# Editing a nanobody against a Beggiatoa lipoprotein

The target is a putative periplasmic or secreted lipoprotein from Beggiatoa.

Target sequence, possibly a single domain: MPPVPALSALEVIRKFQRLGWVIRRQTGSHIMMNKVGHPALLVVPNHPEVARGTLRGLIRVAGLTVEEFIKA

Starting nanobody, numbered sequentially along the chain: QVKLEESGGGLVQAGGSLRLSCAASGRTSSIVIDGWFRQTPGKERELVAAITAASGNTHYADSVKGRFTISRDNAKSTVYLQMNSLKPEDTAVYYCAAVLLGVPSEYWGPGTQVTVSS

All structures and binding effects described here are computed; none is measured.

## E106→R

The E106→R edit seems to hurt predicted binding. In the starting design, E106 in the binder's CDR3 forms salt bridges with target R14 and R18. With arginine there, the candidate has no reliable pose. Its contacts therefore cannot be read, but turning a charge attraction into a repulsion is a likely cause.

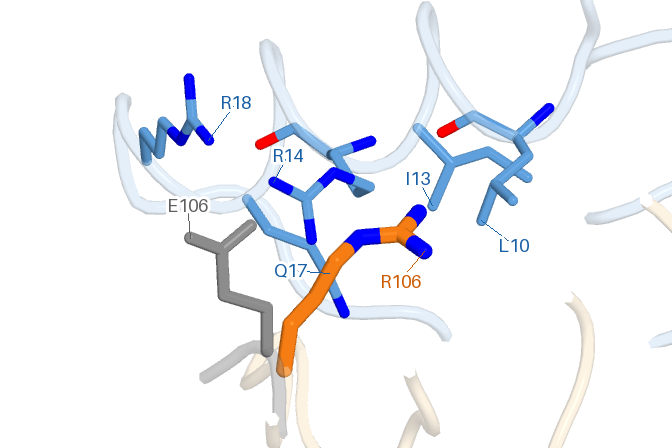
E106→R laid onto the earlier design's pose near target R14, Q17 and R18, with the old side chain gray, the new one orange and target residues blue. Each close-up shows one of several predicted models, with close polar atoms joined by dashes; the text goes by what most predictions agree on, which may be fewer bonds.

## E106→D

The E106→D candidate shows reduced predicted binding to the target, and its placement is also uncertain. Aspartate keeps the negative charge but is a methylene shorter, which suggests that pairing with target R14 and R18 takes reach as well as charge. The starting design remains the running best.

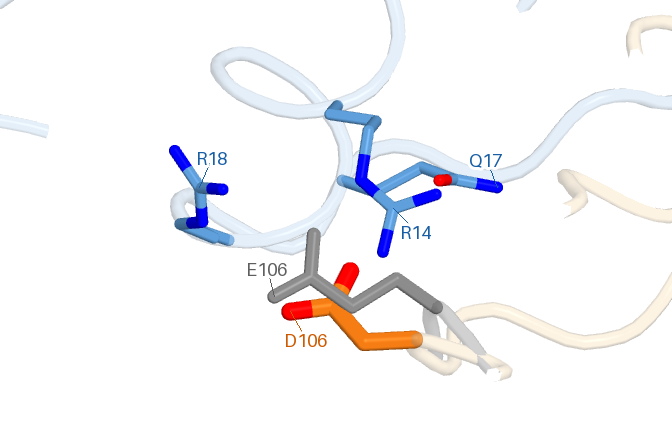
E106→D with target R14, Q17 and R18.

## N57→W + L101→I

The model suggests that N57→W + L101→I leaves affinity far higher than before. In CDR2, N57 only grazes target N46, whereas W57 lies against target A9, N46, H47 and P48 and hydrogen-bonds to N46, including its backbone. An indole suits such a loop, offering both a broad face and a hydrogen-bond donor.

In CDR3, I101 keeps the leucine's contact with target I23 and R24 but not R25. Binder H59 also loses its hydrogen bond to the target's P48 backbone. Tryptophan is the more visible explanation, though neither edit is tested alone. Both enter the running best.

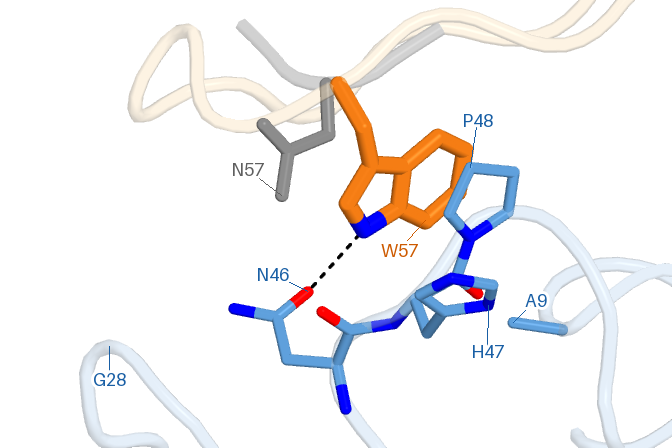
N57→W with target A9, N46, H47 and P48.

## V99→T + G102→R

Set against the running best, V99→T + G102→R is predicted to bind far more weakly. In CDR3, V99 meets a hydrophobic patch of target L10, I13 and I23; the more polar threonine keeps only I13 of these and touches R14. Binder R102 preserves the backbone hydrogen bond with target I23 but brings a positive charge near target R24.

The binder's backbone also gains a hydrogen bond from A98 to target R14 and loses that from V103 to target Q17. Poorer packing and repulsion may both contribute, and the pair is dropped.

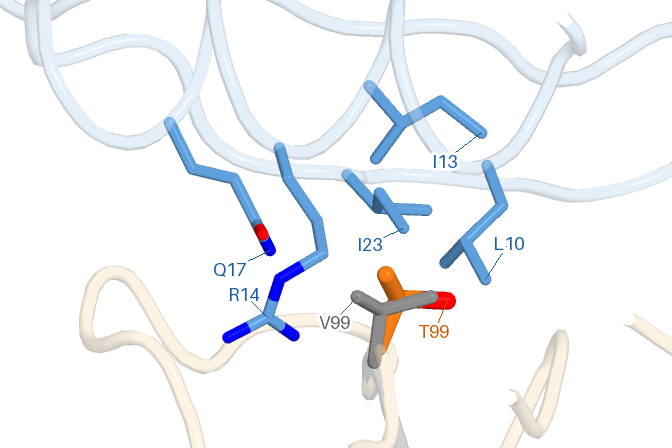
V99→T with target L10, I13, R14 and I23.

## S55→H

The short version for S55→H: binding is expected to be worse. Neither serine nor histidine at this CDR2 position makes a lasting contact with the target, so the contacts do not explain the loss. S55 stays.

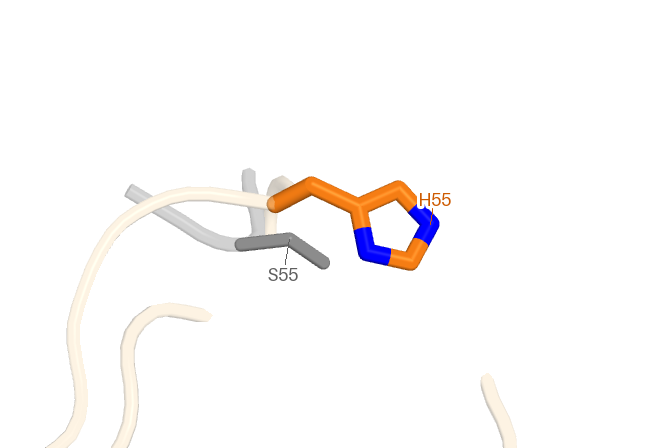
S55→H, with no target residue near enough to draw.

## I33→L + S105→G

The I33→L + S105→G pair seems to hurt predicted binding badly. Beforehand, I33 in CDR1 rests against target L10, and S105 in CDR3 brushes target Q17. Afterward, no dependable binding arrangement emerges. Leucine's different branching may fit poorly, or glycine may loosen CDR3. Neither edit is kept.

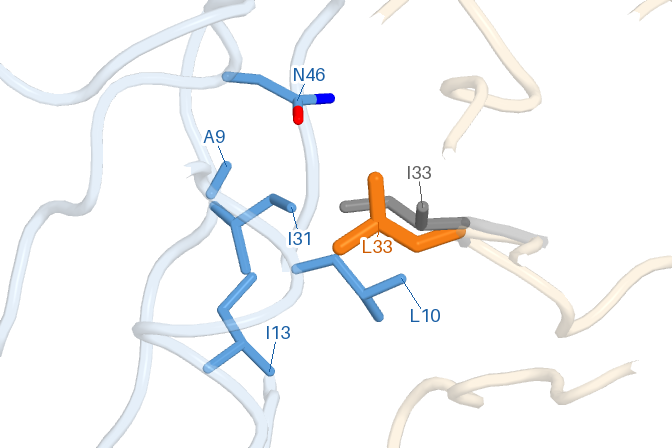
I33→L with target A9, L10, I13 and I31.

## P104→L

The P104→L candidate shows greatly reduced binding in the model. Proline in CDR3 only skims target Q17, R18, W21 and V22, while leucine presses against Q17, G20, W21 and V22. Across the interface, however, binder W57 loses its packing with target A9 and its hydrogen bonds to N46. Proline may hold CDR3 in a shape that lets CDR2 seat properly, a benefit that added local contact does not replace. P104 stays.

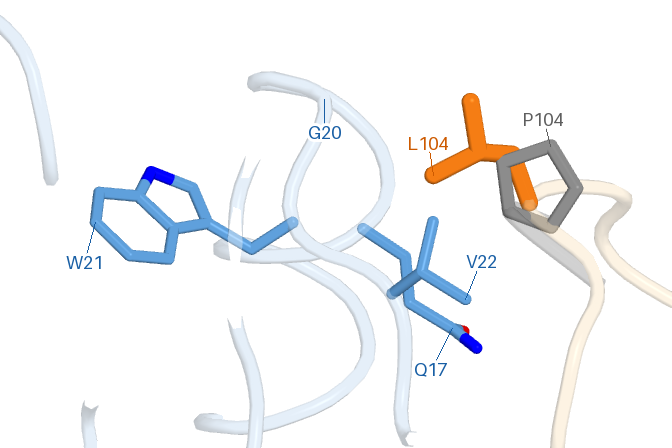
P104→L with target Q17, G20, W21 and V22.

## T52→N

The model puts affinity higher after T52→N. Threonine in CDR2 makes only glancing contact with target N46; asparagine hydrogen-bonds to target Q26 and N46. Its amide reaches farther and can both donate and accept, which plausibly suits these amide partners. Although binder V32 loses contact with target Q26, N52 joins the running best.

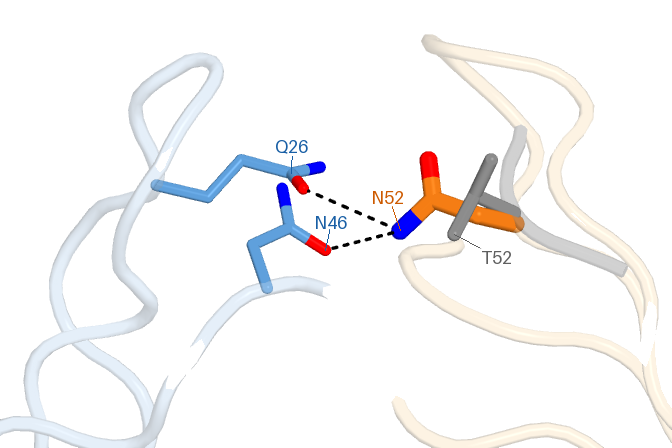
T52→N with target Q26 and N46.

## A54→R

Side by side, the A54→R candidate and the running best are predicted to bind about equally. Alanine in CDR2 scarcely reaches target Q26, whereas arginine lies against it and hydrogen-bonds to its backbone. Binder N52 loses its own bond to Q26, so the gain and loss may cancel. A54 is retained.

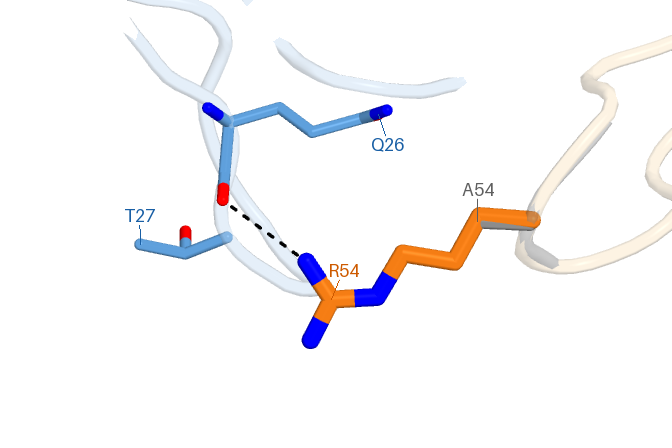
A54→R with target Q26 and T27.

## N52→D + L100→F

In brief, for N52→D + L100→F: much worse predicted binding. Aspartate keeps a hydrogen bond to target N46 but not Q26, perhaps because it lacks asparagine's side-chain donor. In CDR3, F100 remains as marginal to target Q17 and I23 as leucine is.

Elsewhere, binder V32 and I33 gain contact with target I31 and A9, respectively, and binder H59 trades packing with target E49 for a bond to the P48 backbone. Binder V99 loses target Q17, and binder P104 loses target V22. The loss cannot be assigned to either edit, and both are dropped.

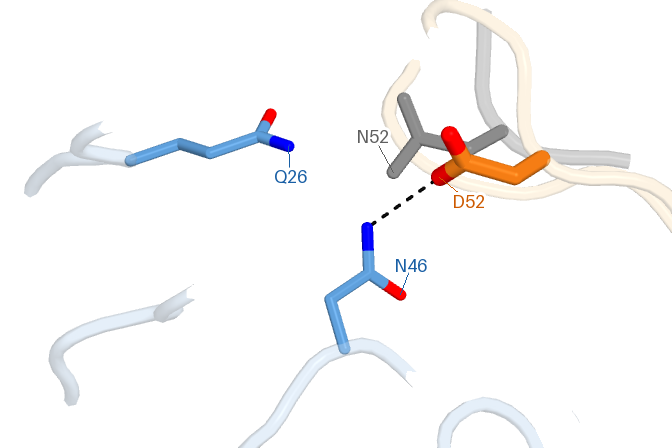
N52→D with target Q26 and N46.

## G35→Y + T58→D

The G35→Y + T58→D pair appears to do large harm to modelled binding. Glycine in CDR1 hardly meets target L10; tyrosine contacts L10 and R14 and hydrogen-bonds to R14. Position 58 in CDR2 only brushes target P48 with either side chain.

Binder F37 and A50 lose target L10, while binder L47 shifts from target E11 to L10. The ring may be crowding a site that already fits. New contacts from binder V32 to target I31 and binder A54 to target Q26 apparently do not compensate, and the running best stands.

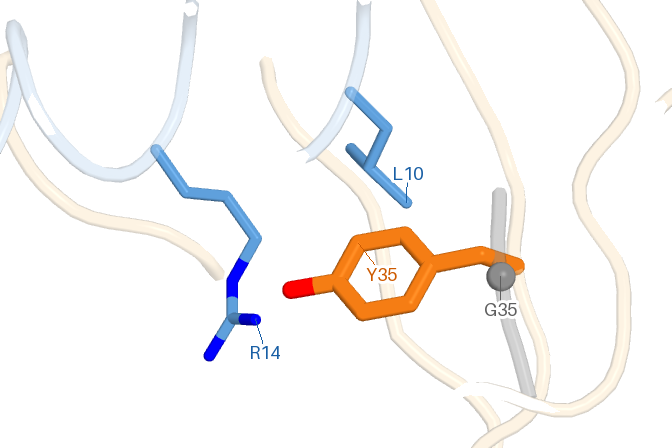
G35→Y with target L10 and R14.

## D34→T + S105→T

The D34→T + S105→T candidate shows improved predicted binding. In CDR1, D34 grazes target L10 and T34 has no persistent contact; in CDR3, position 105 touches target Q17 only lightly either way. Binder V32 and A54 gain packing with target I31 and Q26, respectively, while binder A50, V99 and P104 lose it with target L10, Q17 and V22.

These exchanges do not clearly explain the gain, though β-branched threonines might steady the binder's backbone. Both edits are carried forward.

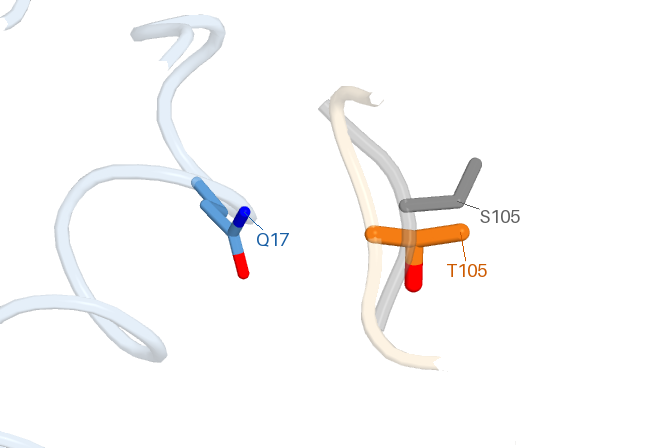
S105→T with target Q17.

## S30→R + W57→R

The model suggests that S30→R + W57→R leaves affinity lower than before. Position 30 in CDR1 has no stable target contact in either form. Binder R57 keeps the hydrogen bond to the target's N46 backbone but gives up tryptophan's other bond and its packing with target A9, N46, H47 and P48.

Binder I33 picks up target A9, binder H59 bonds to the target's P48 backbone, and binder A54 loses target Q26. Removal of the aromatic face is a plausible cause, though it is not isolated. Neither edit is kept.

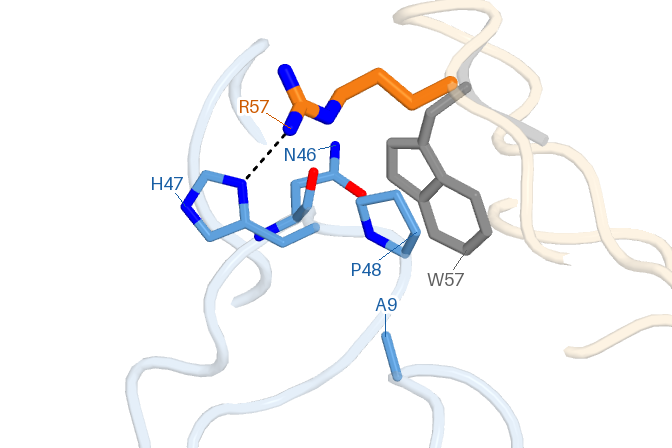
W57→R with target A9, N46, H47 and P48.

## A50→W + I101→N

Compared with the running best, A50→W + I101→N is computed to bind far more weakly. A50 in CDR2 sits at the edge of target L10, and I101 in CDR3 leans on target R24. The candidate cannot be placed with confidence. Tryptophan may be too bulky, or asparagine may forfeit useful nonpolar contact. Both edits are set aside.

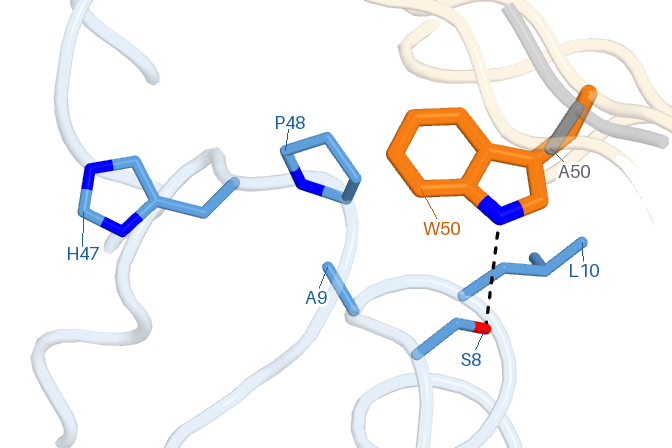
A50→W with target S8, A9, L10, H47 and P48.

## V32→I + I33→S

The short version for V32→I + I33→S: far worse binding is expected. In the running best, CDR1 places V32 against target I23 and I31, and I33 against target L10. The candidate yields no trustworthy pose. Extra bulk at 32 or a small polar group at 33 could spoil this hydrophobic fit, and the pair is dropped.

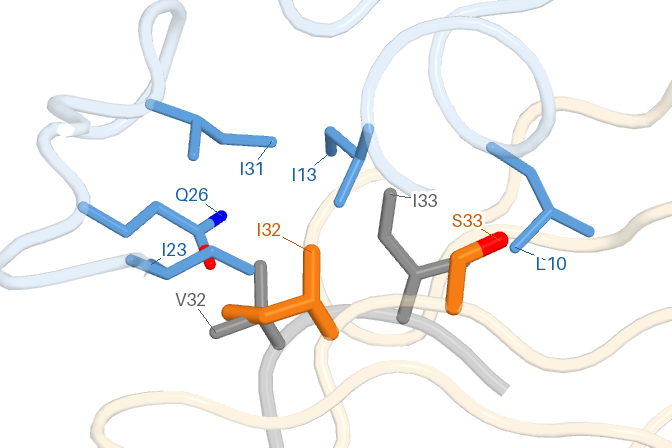
V32→I + I33→S with target L10, I13, I23, Q26 and I31.

## I33→T + G102→R

The I33→T + G102→R pair seems to hurt predicted binding. Threonine, β-branched like isoleucine, still contacts target L10. Binder R102 again keeps the backbone bond with target I23 while approaching the like charge of R24, and binder W57 loses its bond to the target's N46 backbone. Repulsion or reduced nonpolar surface could be responsible. The running best is unchanged.

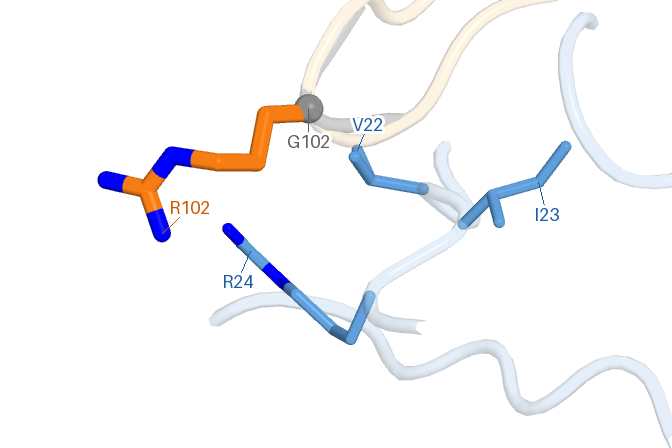
G102→R with target V22, I23 and R24.

## The final design

The best design carries D34→T + T52→N + N57→W + L101→I + S105→T. It is predicted to bind far better than the starting nanobody, and its interface is modelled with confidence.

Final sequence: QVKLEESGGGLVQAGGSLRLSCAASGRTSSIVITGWFRQTPGKERELVAAINAASGWTHYADSVKGRFTISRDNAKSTVYLQMNSLKPEDTAVYYCAAVLIGVPTEYWGPGTQVTVSS

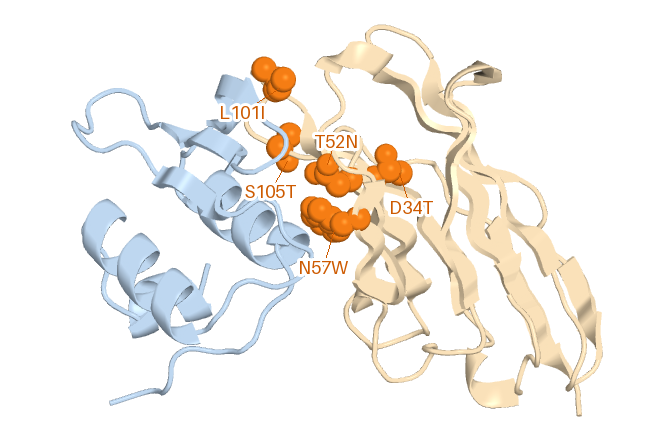
The final complex, with the target pale blue, the binder pale orange and side chains that differ from the start as orange spheres.

## What this target wants from a binder

The predictions favor a closely fitted hydrophobic center, with binder V32, I33, F37 and V99 covering target L10, I13, I23 and I31. In CDR2, they favor a broad aromatic donor at 57 against target A9 and N46 to P48, and a neutral amide at 52 linking target Q26 and N46. Binder H59 adds contact with target S8 and E49.

In CDR3, they favor glutamate at 106 to pair with target R14, which framework F37 and W108 also contact. They keep proline at 104, alongside backbone hydrogen bonds from binder G102 to target I23 and binder V103 to target Q17. Threonines at binder 34 and 105 are supported only as a pair.

The predictions disfavor shortening or reversing the charged side chain at binder 106, leucine at 104 and histidine at 55. Less certainly, since the evidence comes from paired edits, they disfavor polar residues at binder 33, 99 and 101, large rings at 35 and 50, aspartate at 52, and arginine at 57 or 102. Added local contact brings no predicted benefit in several candidates where it displaces contacts elsewhere.